ClpS is an adapter protein that delivers substrates to the ATP-dependent Clp protease. The target here is ClpS from Arachnia, possibly a single domain of it, and the binder is a nanobody.

Target sequence: MCPRPVPPPPRAAEEQPDSQVAVLESPLETPAEAWVTIVWDDPVNLMDYVTHVFCEYFGYPKPKSEELMLKVHTEGRAVVSAGNREAMERDVLAMQNYTLWATMEQQ

Starting nanobody: QVQLQESGGGLVQAGGSLRLSCTTSGFTRPIGRMSWFRQAPGEEREFVGAIILSTGSTYYADSVKGRFTISRDNAKNTFYLQMNSLKTEDTAVYYCAARARPGPEEFGRRPTIYWGQGTQVTVSS

Backbone model:
Amino acid sequence: MCPRPVPPPPRAAEEQPDSQVAVLESPLETPAEAWVTIVWDDPVNLMDYVTHVFCEYFGYPKPKSEELMLKVHTEGRAVVSAGNREAMERDVLAMQNYTLWATMEQQ
Amino acid sequence: QVQLQESGGGLVQAGGSLRLSCTTSGFTRPIGRMSWFRQAPGEEREFVGAIILSTGSTYYADSVKGRFTISRDNAKNTFYLQMNSLKTEDTAVYYCAARARPGPEEFGRRPTIYWGQGTQVTVSS
């Protein structure tokens, strides 16, 4: 089902320093926003399709995608990704383009 | 108003074939997913298969894989369920169900699912 992991797209504003120096931005700096994308159960969803979407869009390995799909099915919802607001907005839109029911919320 | 209408049901002998149609009208946005479901008397509704129109990918329940095929007509308003090698266990009312692609104003909303009225398929031995 998920023959190869797809590397995740680069996160917005993430940059690597030139020399291999590990750079600590600020140990006291926390994200101003912490958001999650939630996919909700839906009676018309095929479990194999939901697993496929998680593999394809997020690049998750099949066992993780199946775990998330089972959470959606058995618990009614699952957190499928986390990040800043803009990234979660993109993830919700992507899930909706796959015709899944998705929302986001701040943690 | 969105409407879905199934047709093509009927009586068929086991081992035979039947092709169901789902004609759609009234959608203001493109359909994103078309699904087929079935329900036998006294049983819960069962997923049969789906086609995702953005990719053309199809998905089927294990009980029908290799025997049923979902396709779309060139007319774009009709979807088909081709049912081959029919078994008596396939006897049910078959429904099509559609979900449109969301517009910008539907961000975060539960997508609406539109259902047809159903068509009876009876497979005799």
């Amino acid at each position: 089902m998920c023959p190869r992991p797809v590397p995740p797209p680069p996160r917005a504003a993430e940059e690597q320093p030139d020399s291999q120096v590990a750079v600590l931005e600020s140990p006291l700096e926390t994200p101003a926003e912490a958001w999650v994308t939630i996919v909700w159960d839906d009676p018309v969803n095929l479990m194999d399709y939901v697993t496929h979407v998680f593999c394809e869009y997020f690049g998750y390995p099949k066992p993780k995608s199946e775990e998330l799909m089972l959470k959606v099915h058995t618990e009614g919802r699952a957190v499928v990704s986390a990040g800043n607001r803009e990234a979660m907005e993109r993830d919700v839109l992507a899930m909706q383009n796959y015709t899944l029911w998705a929302t986001m919320e701040q943690q | 108003q969105v409407q879905l209408q199934e047709s093509g049901g009927g009586l068929v002998q086991a081992g035979g074939s039947l092709r169901l149609s789902c004609t759609t009208s009234g959608f203001t946005r493109p359909i994103g997913r078309m699904s087929w479901f079935r329900q036998a008397p006294g049983e819960e509704r069962e997923f049969v298969g789906a086609i995702i129109l953005s990719t053309g990918s199809t998905y089927y329940a294990d009980s029908v894989k290799g025997r049923f095929t979902i396709s779309r007509d060139n007319a774009k308003n009709t979807f088909y369920l081709q049912m081959n090698s029919l078994k008596t266990e396939d006897t049910a009312v078959y429904y099509c169900a559609a979900r449109a692609r969301p517009g910008p104003e539907e961000f975060g909303r539960r997508p609406t699912i539109y259902w047809g009225q159903g068509t009876q398929v009876t497979v005799s031995s």

The site on ClpS includes a loop from D42 to L46, a helix carrying D48, Y49 and H52, and a helical stretch from E89 to Y98. Beyond that lie a loop from T99 to W101 and a strand from A102 to M104. The nanobody meets this surface with its three binding loops, CDR1 to CDR3, and part of its framework. Residues are numbered sequentially along each chain, without an antibody numbering scheme.

All structures and binding effects here are predicted by computer, and none is measured at the bench. Each step makes one mutation in the running best nanobody and is compared with it.

Step 1. What does F107L, a swap of phenylalanine for leucine in CDR3, do?

Result: The mutation is disfavored by the calculation. The F107 ring lies against target E89, V92, L93 and M104, a largely hydrophobic patch. Leucine may be too small to cover it, although the variant has no reliable pose in which to check. The starting design remains the running best.

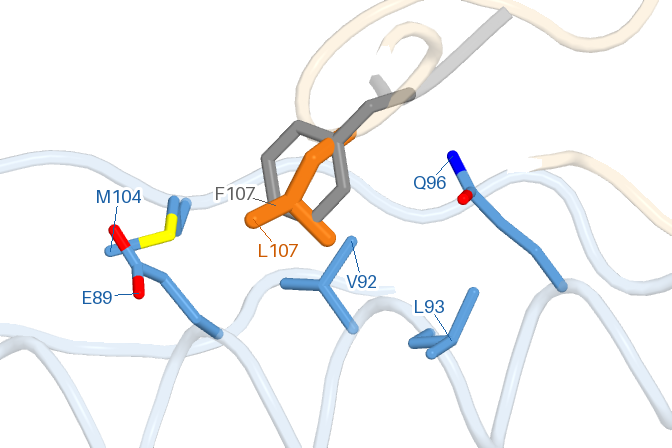
F107L beside target E89, V92, L93, Q96 and M104, with the old side chain gray, the new one orange and target residues blue. Here and below, any dashes link polar atoms that lie close in one sampled model; only those that persist from model to model count as bonds in the text.

Step 2. How does P102Q, earlier in the same loop, fare?

Result: The modelled interface improves, and P102Q is carried forward. Proline and glutamine both rest against target Q96, so the gain brings no new partner at this position. A flexible, polar residue may simply be a better neighbor for the target's glutamine.

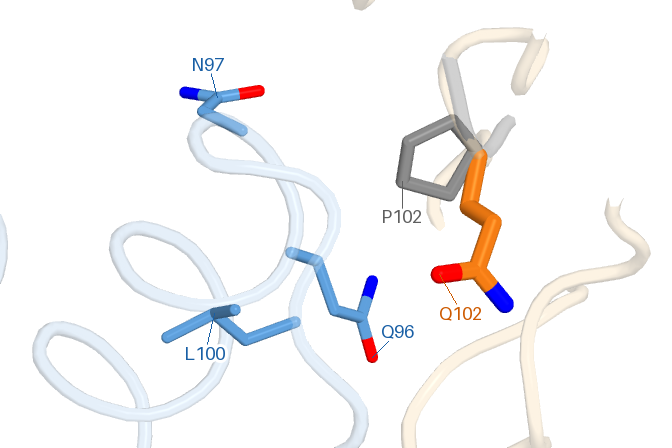
P102Q with target Q96, N97 and L100.

Step 3. What happens when G108S adds a small side chain to CDR3?

Result: The calculation strongly disfavors it. In the running best, the G108 backbone hydrogen-bonds to target Q96 and W101, whereas the serine variant cannot be placed with confidence. Glycine may allow a close approach or a backbone shape that other residues do not.

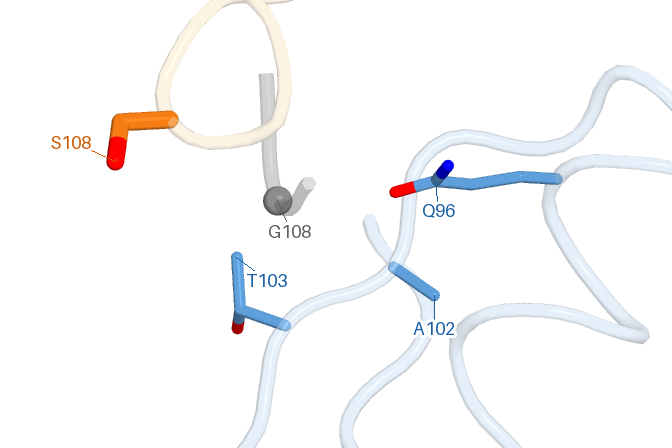
G108S laid onto the earlier pose, near target Q96, A102 and T103.

Step 4. How does F107L behave with Q102 now in the binder?

Result: The modelled interface deteriorates. Leucine keeps target E89, V92 and L93 but loses M104, which suggests that the ring is needed to span helix and strand. Elsewhere, binder Y59 gives up its hydrogen bond and packing with target H52 and picks up contact with D48.

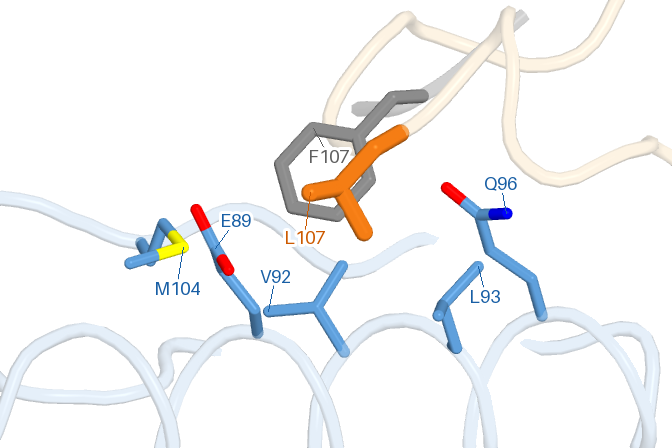
F107L among target E89, V92, L93, Q96 and M104.

Step 5. What follows from G108W, which puts tryptophan in CDR3?

Result: The modelled interface deteriorates sharply. Glycine's backbone bonds to target Q96 and W101 give way to an uncertain pose. Since even serine fares badly, the ring's size is probably not the whole explanation.

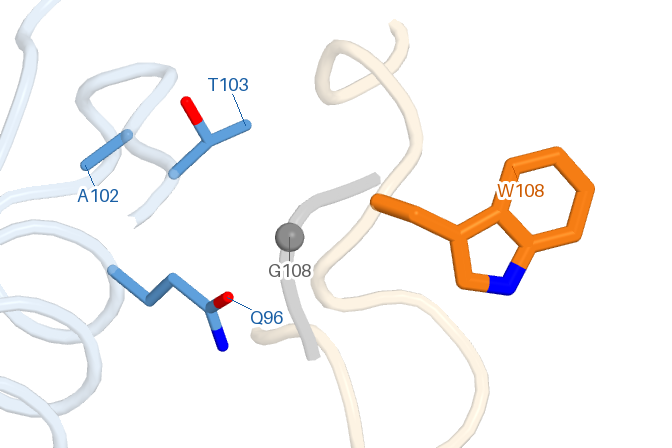
G108W overlaid on the earlier pose, with target Q96, A102 and T103.

Step 6. How does the calculation rate proline in the mutation F107P?

Result: It is heavily disfavored, and no dependable pose emerges. Proline removes the ring that covers target E89, V92, L93 and M104, and it also restricts the backbone. Either change could contribute.

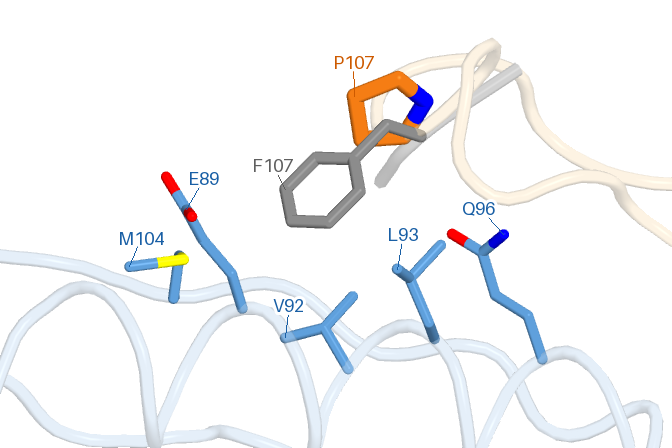
F107P set on the earlier pose, beside target E89, V92, L93, Q96 and M104.

Step 7. What about R109P, a little further along CDR3?

Result: The modelled interface deteriorates greatly. R109 only grazes target Q96 and W101, yet the proline variant has no settled placement. So little direct contact is at stake that a distorted loop seems the likelier cause.

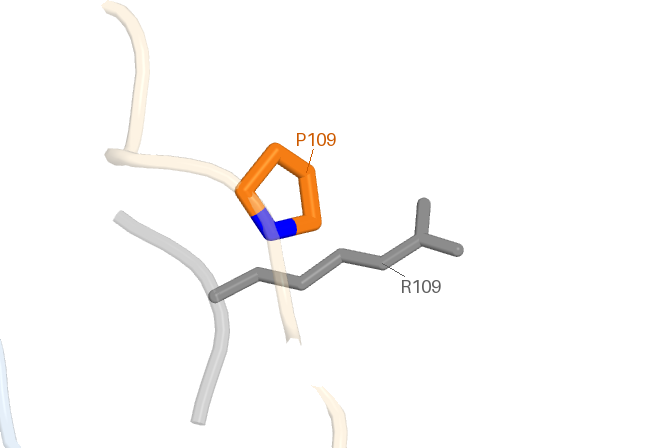
R109P, with no target residue close enough to be drawn.

Step 8. What is the effect of replacing a CDR3 proline through P111L?

Result: This mutation is strongly disfavored by the calculation. P111 sits against target W101, and with leucine the complex is no longer confidently modelled. Proline rings often pack well on aromatic side chains, and this one may also hold the loop in shape.

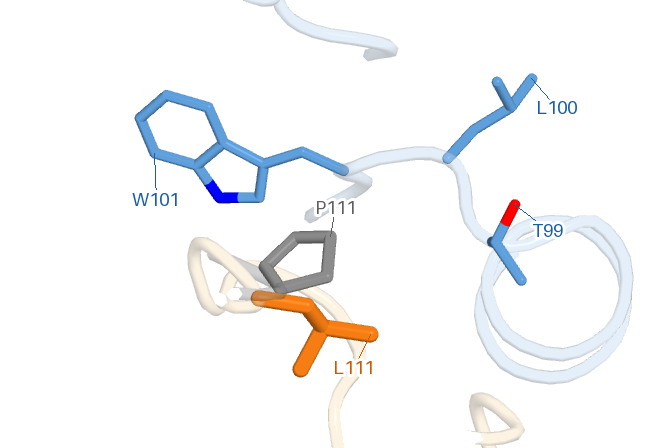
P111L laid onto the earlier pose, near target T99, L100 and W101.

Step 9. Where does G108L, with its aliphatic side chain, stand?

Result: The calculation disfavors it by a wide margin. There is no trustworthy pose to show whether the backbone bonds to target Q96 and W101 survive. As with serine and tryptophan, the loop may have no room for the side chain.

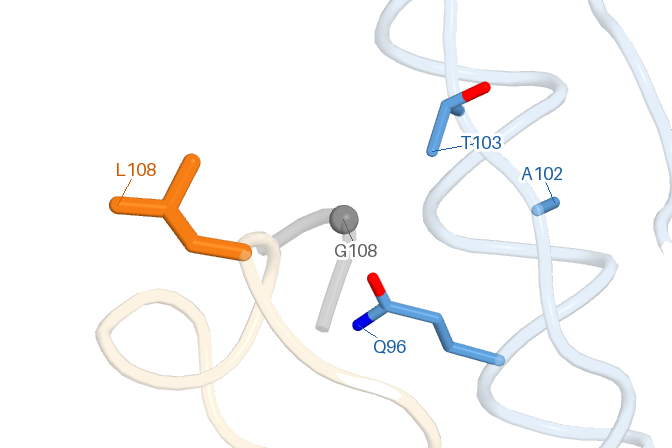
G108L on the earlier pose, with target Q96, A102 and T103.

Step 10. What happens when R109G trades arginine for glycine?

Result: The modelled interface deteriorates, though less than with proline. Glycine skims target Q96 and W101 just as arginine does, while binder Y59 loses its hydrogen bond to target H52. The local contacts explain little, but a looser loop is one possibility.

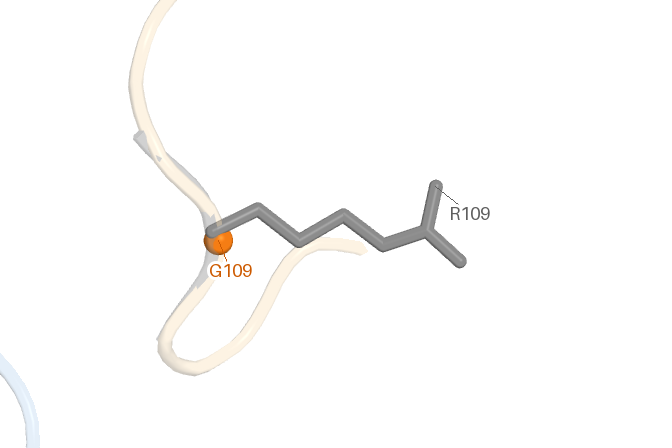
R109G, with no target residue within drawing range.

Step 11. How does the branched isoleucine of G108I compare?

Result: It is strongly disfavored by the calculation, and its pose is unresolved. Branching next to the backbone narrows the shapes a residue can adopt, perhaps excluding the one glycine uses to bond with target Q96 and W101.

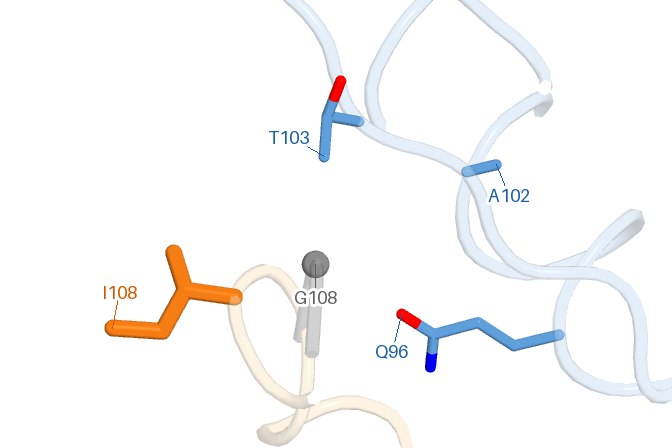
G108I superimposed on the earlier pose, beside target Q96, A102 and T103.

Step 12. What does the polar substitution F107N do?

Result: The modelled interface deteriorates severely, leaving no reliable placement. Asparagine's short amide is probably a poor substitute for a ring against the nonpolar target residues V92, L93 and M104.

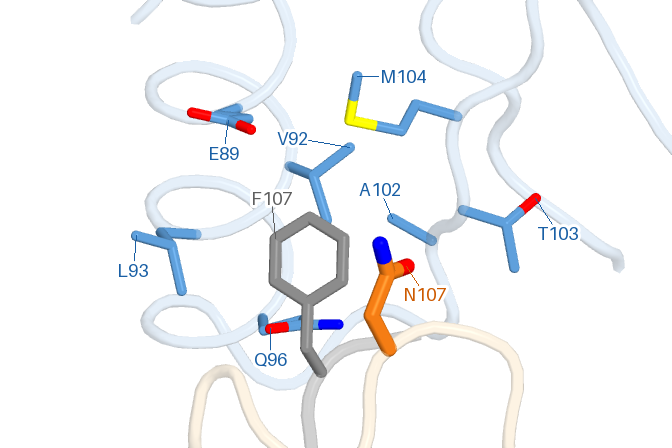
F107N with target E89, V92, L93, Q96, A102, T103 and M104.

Step 13. How does R109Q, from arginine to neutral glutamine, fare?

Result: The mutation is favored by the calculation and joins P102Q in the running best. Glutamine, like arginine, only brushes target Q96 and W101. Binder Y59 gains contact with target D48 and loses its hydrogen bond to H52, but both shifts also occur in the disfavored step 4, so the contacts do not explain the gain. Glutamine may preserve a loop shape that proline and glycine disturb, while shedding an unneeded charge.

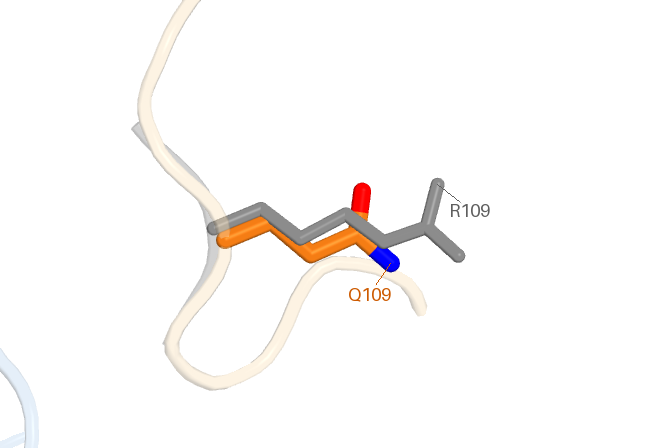
R109Q, with no target residue near enough to appear.

Step 14. What comes of Y59D, from tyrosine to aspartate in CDR2?

Result: The calculation disfavors it. Y59 leans on target D48 and Y49, while aspartate keeps only D48 and brings a negative charge close to that acidic side chain. Repulsion and lost aromatic packing are both plausible costs.

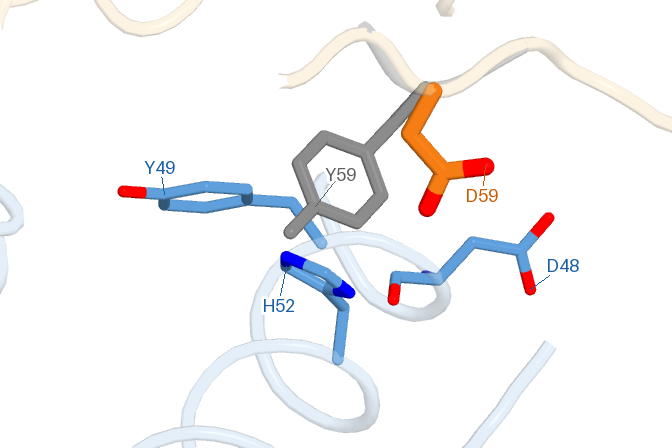
Y59D with the old binder laid onto the new pose, near target D48, Y49 and H52.

Step 15. What does F107L do in a binder carrying both Q102 and Q109?

Result: The modelled interface deteriorates sharply. Leucine reaches only target V92 and L93, losing E89 and M104, and binder Y59 parts from target D48. Again the smaller side chain appears unable to span the patch.

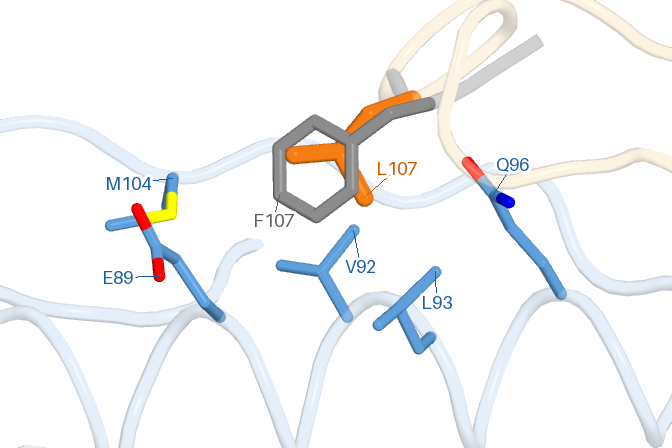
F107L next to target E89, V92, L93, Q96 and M104.

Step 16. How does G108Y, which introduces tyrosine, turn out?

Result: It is heavily disfavored by the calculation. In this running best the G108 backbone bonds to target Q96, while the variant yields no credible pose. Small, aliphatic and aromatic replacements all behave alike, which points to a need for glycine itself.

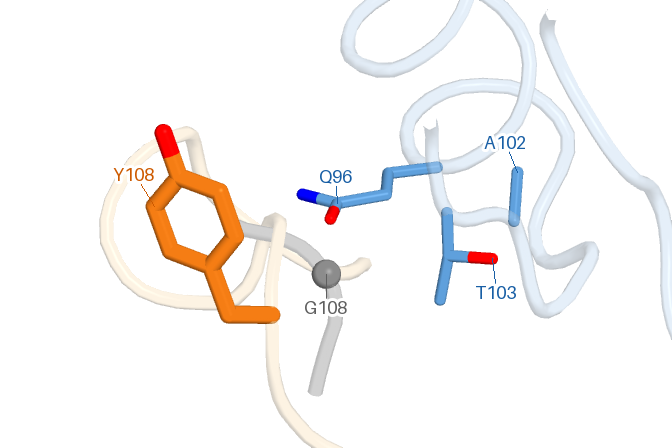
G108Y placed on the earlier pose, with target Q96, A102 and T103.

Step 17. What happens when G32L replaces a glycine in CDR1?

Result: The modelled interface improves, and G32L enters the running best. Glycine hardly reaches target T99, whereas leucine settles against both N97 and T99. The new side chain seems to fill open space where the target's helix gives way to a loop.

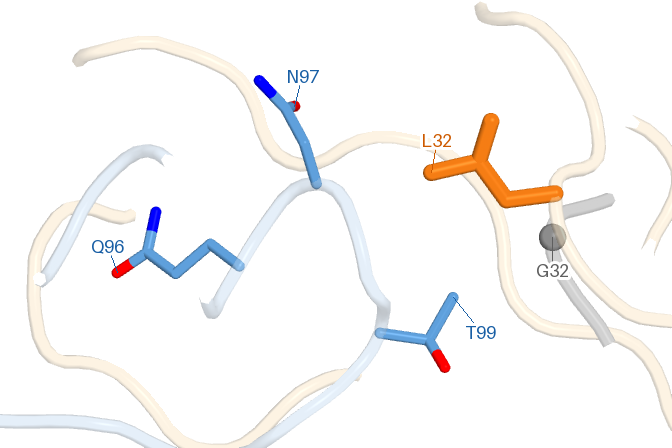
G32L beside target Q96, N97 and T99.

Step 18. How does F107L fare alongside the binder's new L32?

Result: The calculation strongly disfavors it, and the pose becomes uncertain. The added CDR1 packing apparently cannot make up for removing the ring from target E89, V92, L93 and M104.

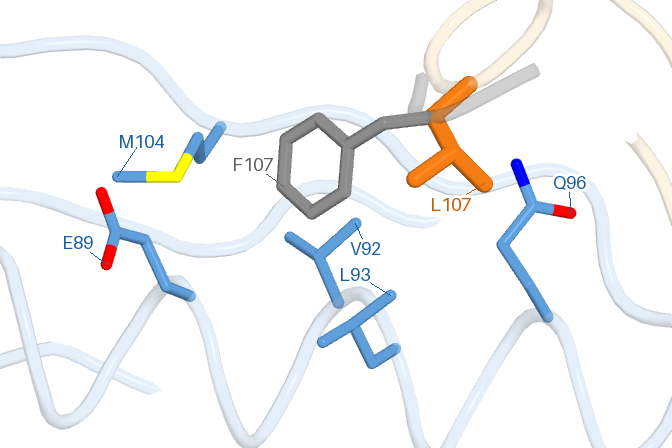
F107L shown with target E89, V92, L93, Q96 and M104.

Step 19. What does F107N do on this same background?

Result: The modelled interface deteriorates greatly. As in step 12, the variant cannot be positioned reliably, consistent with a small polar group being ill suited to the hydrophobic patch that phenylalanine covers.

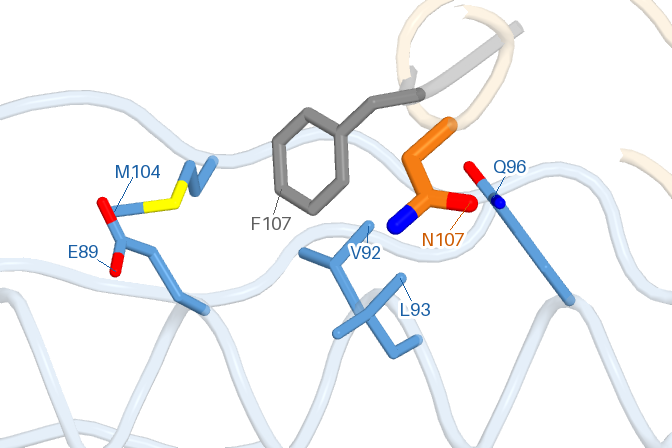
F107N laid onto the earlier pose, among target E89, V92, L93, Q96 and M104.

The best design overall carries G32L, P102Q and R109Q. The calculation strongly favors it over the start, although its predicted interface is only moderately confident.

Final nanobody: QVQLQESGGGLVQAGGSLRLSCTTSGFTRPILRMSWFRQAPGEEREFVGAIILSTGSTYYADSVKGRFTISRDNAKNTFYLQMNSLKTEDTAVYYCAARARQGPEEFGQRPTIYWGQGTQVTVSS

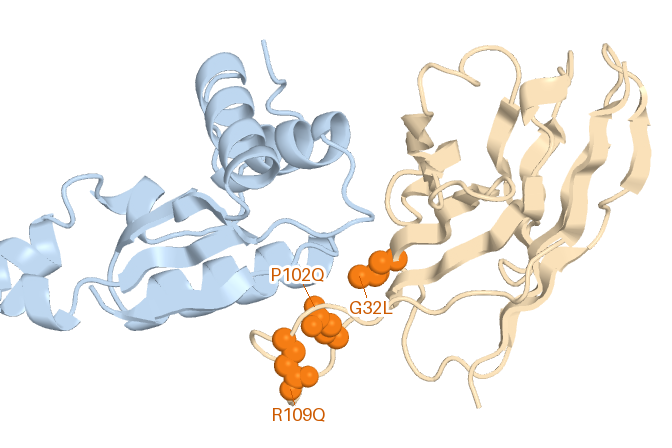
The whole final complex, with the target pale blue, the binder pale orange and the side chains that differ from the start as orange spheres.

Against this target, the predictions favor a binder whose CDR3 keeps three features. These are the phenylalanine at 107 spanning target E89, V92, L93 and M104, the glycine at 108 bonding through its backbone to target Q96, and the proline at 111 against target L100 and W101. Around that core, they favor neutral, polar glutamine at binder positions 102 and 109, leucine at 32 to reach target N97 and T99, and tyrosine at 59 beside target D48 and Y49.

Other contacts support the final model but are untested by mutation. Binder R33 and R99 hydrogen-bond to target N45 and T99, and R99 forms a salt bridge with target D42. Binder F37 and I113 cover target V44, while binder F47, I52 and R110 meet target L46, Y49 and W101, respectively.

In the binder, the predictions argue against smaller or polar residues at 107, any of the tested side chains at 108, proline or glycine at 109, leucine at 111, and a negative charge at 59. They favor added bulk where there appears to be room for it, as at position 32, while leaving glycine where the backbone itself makes the contact.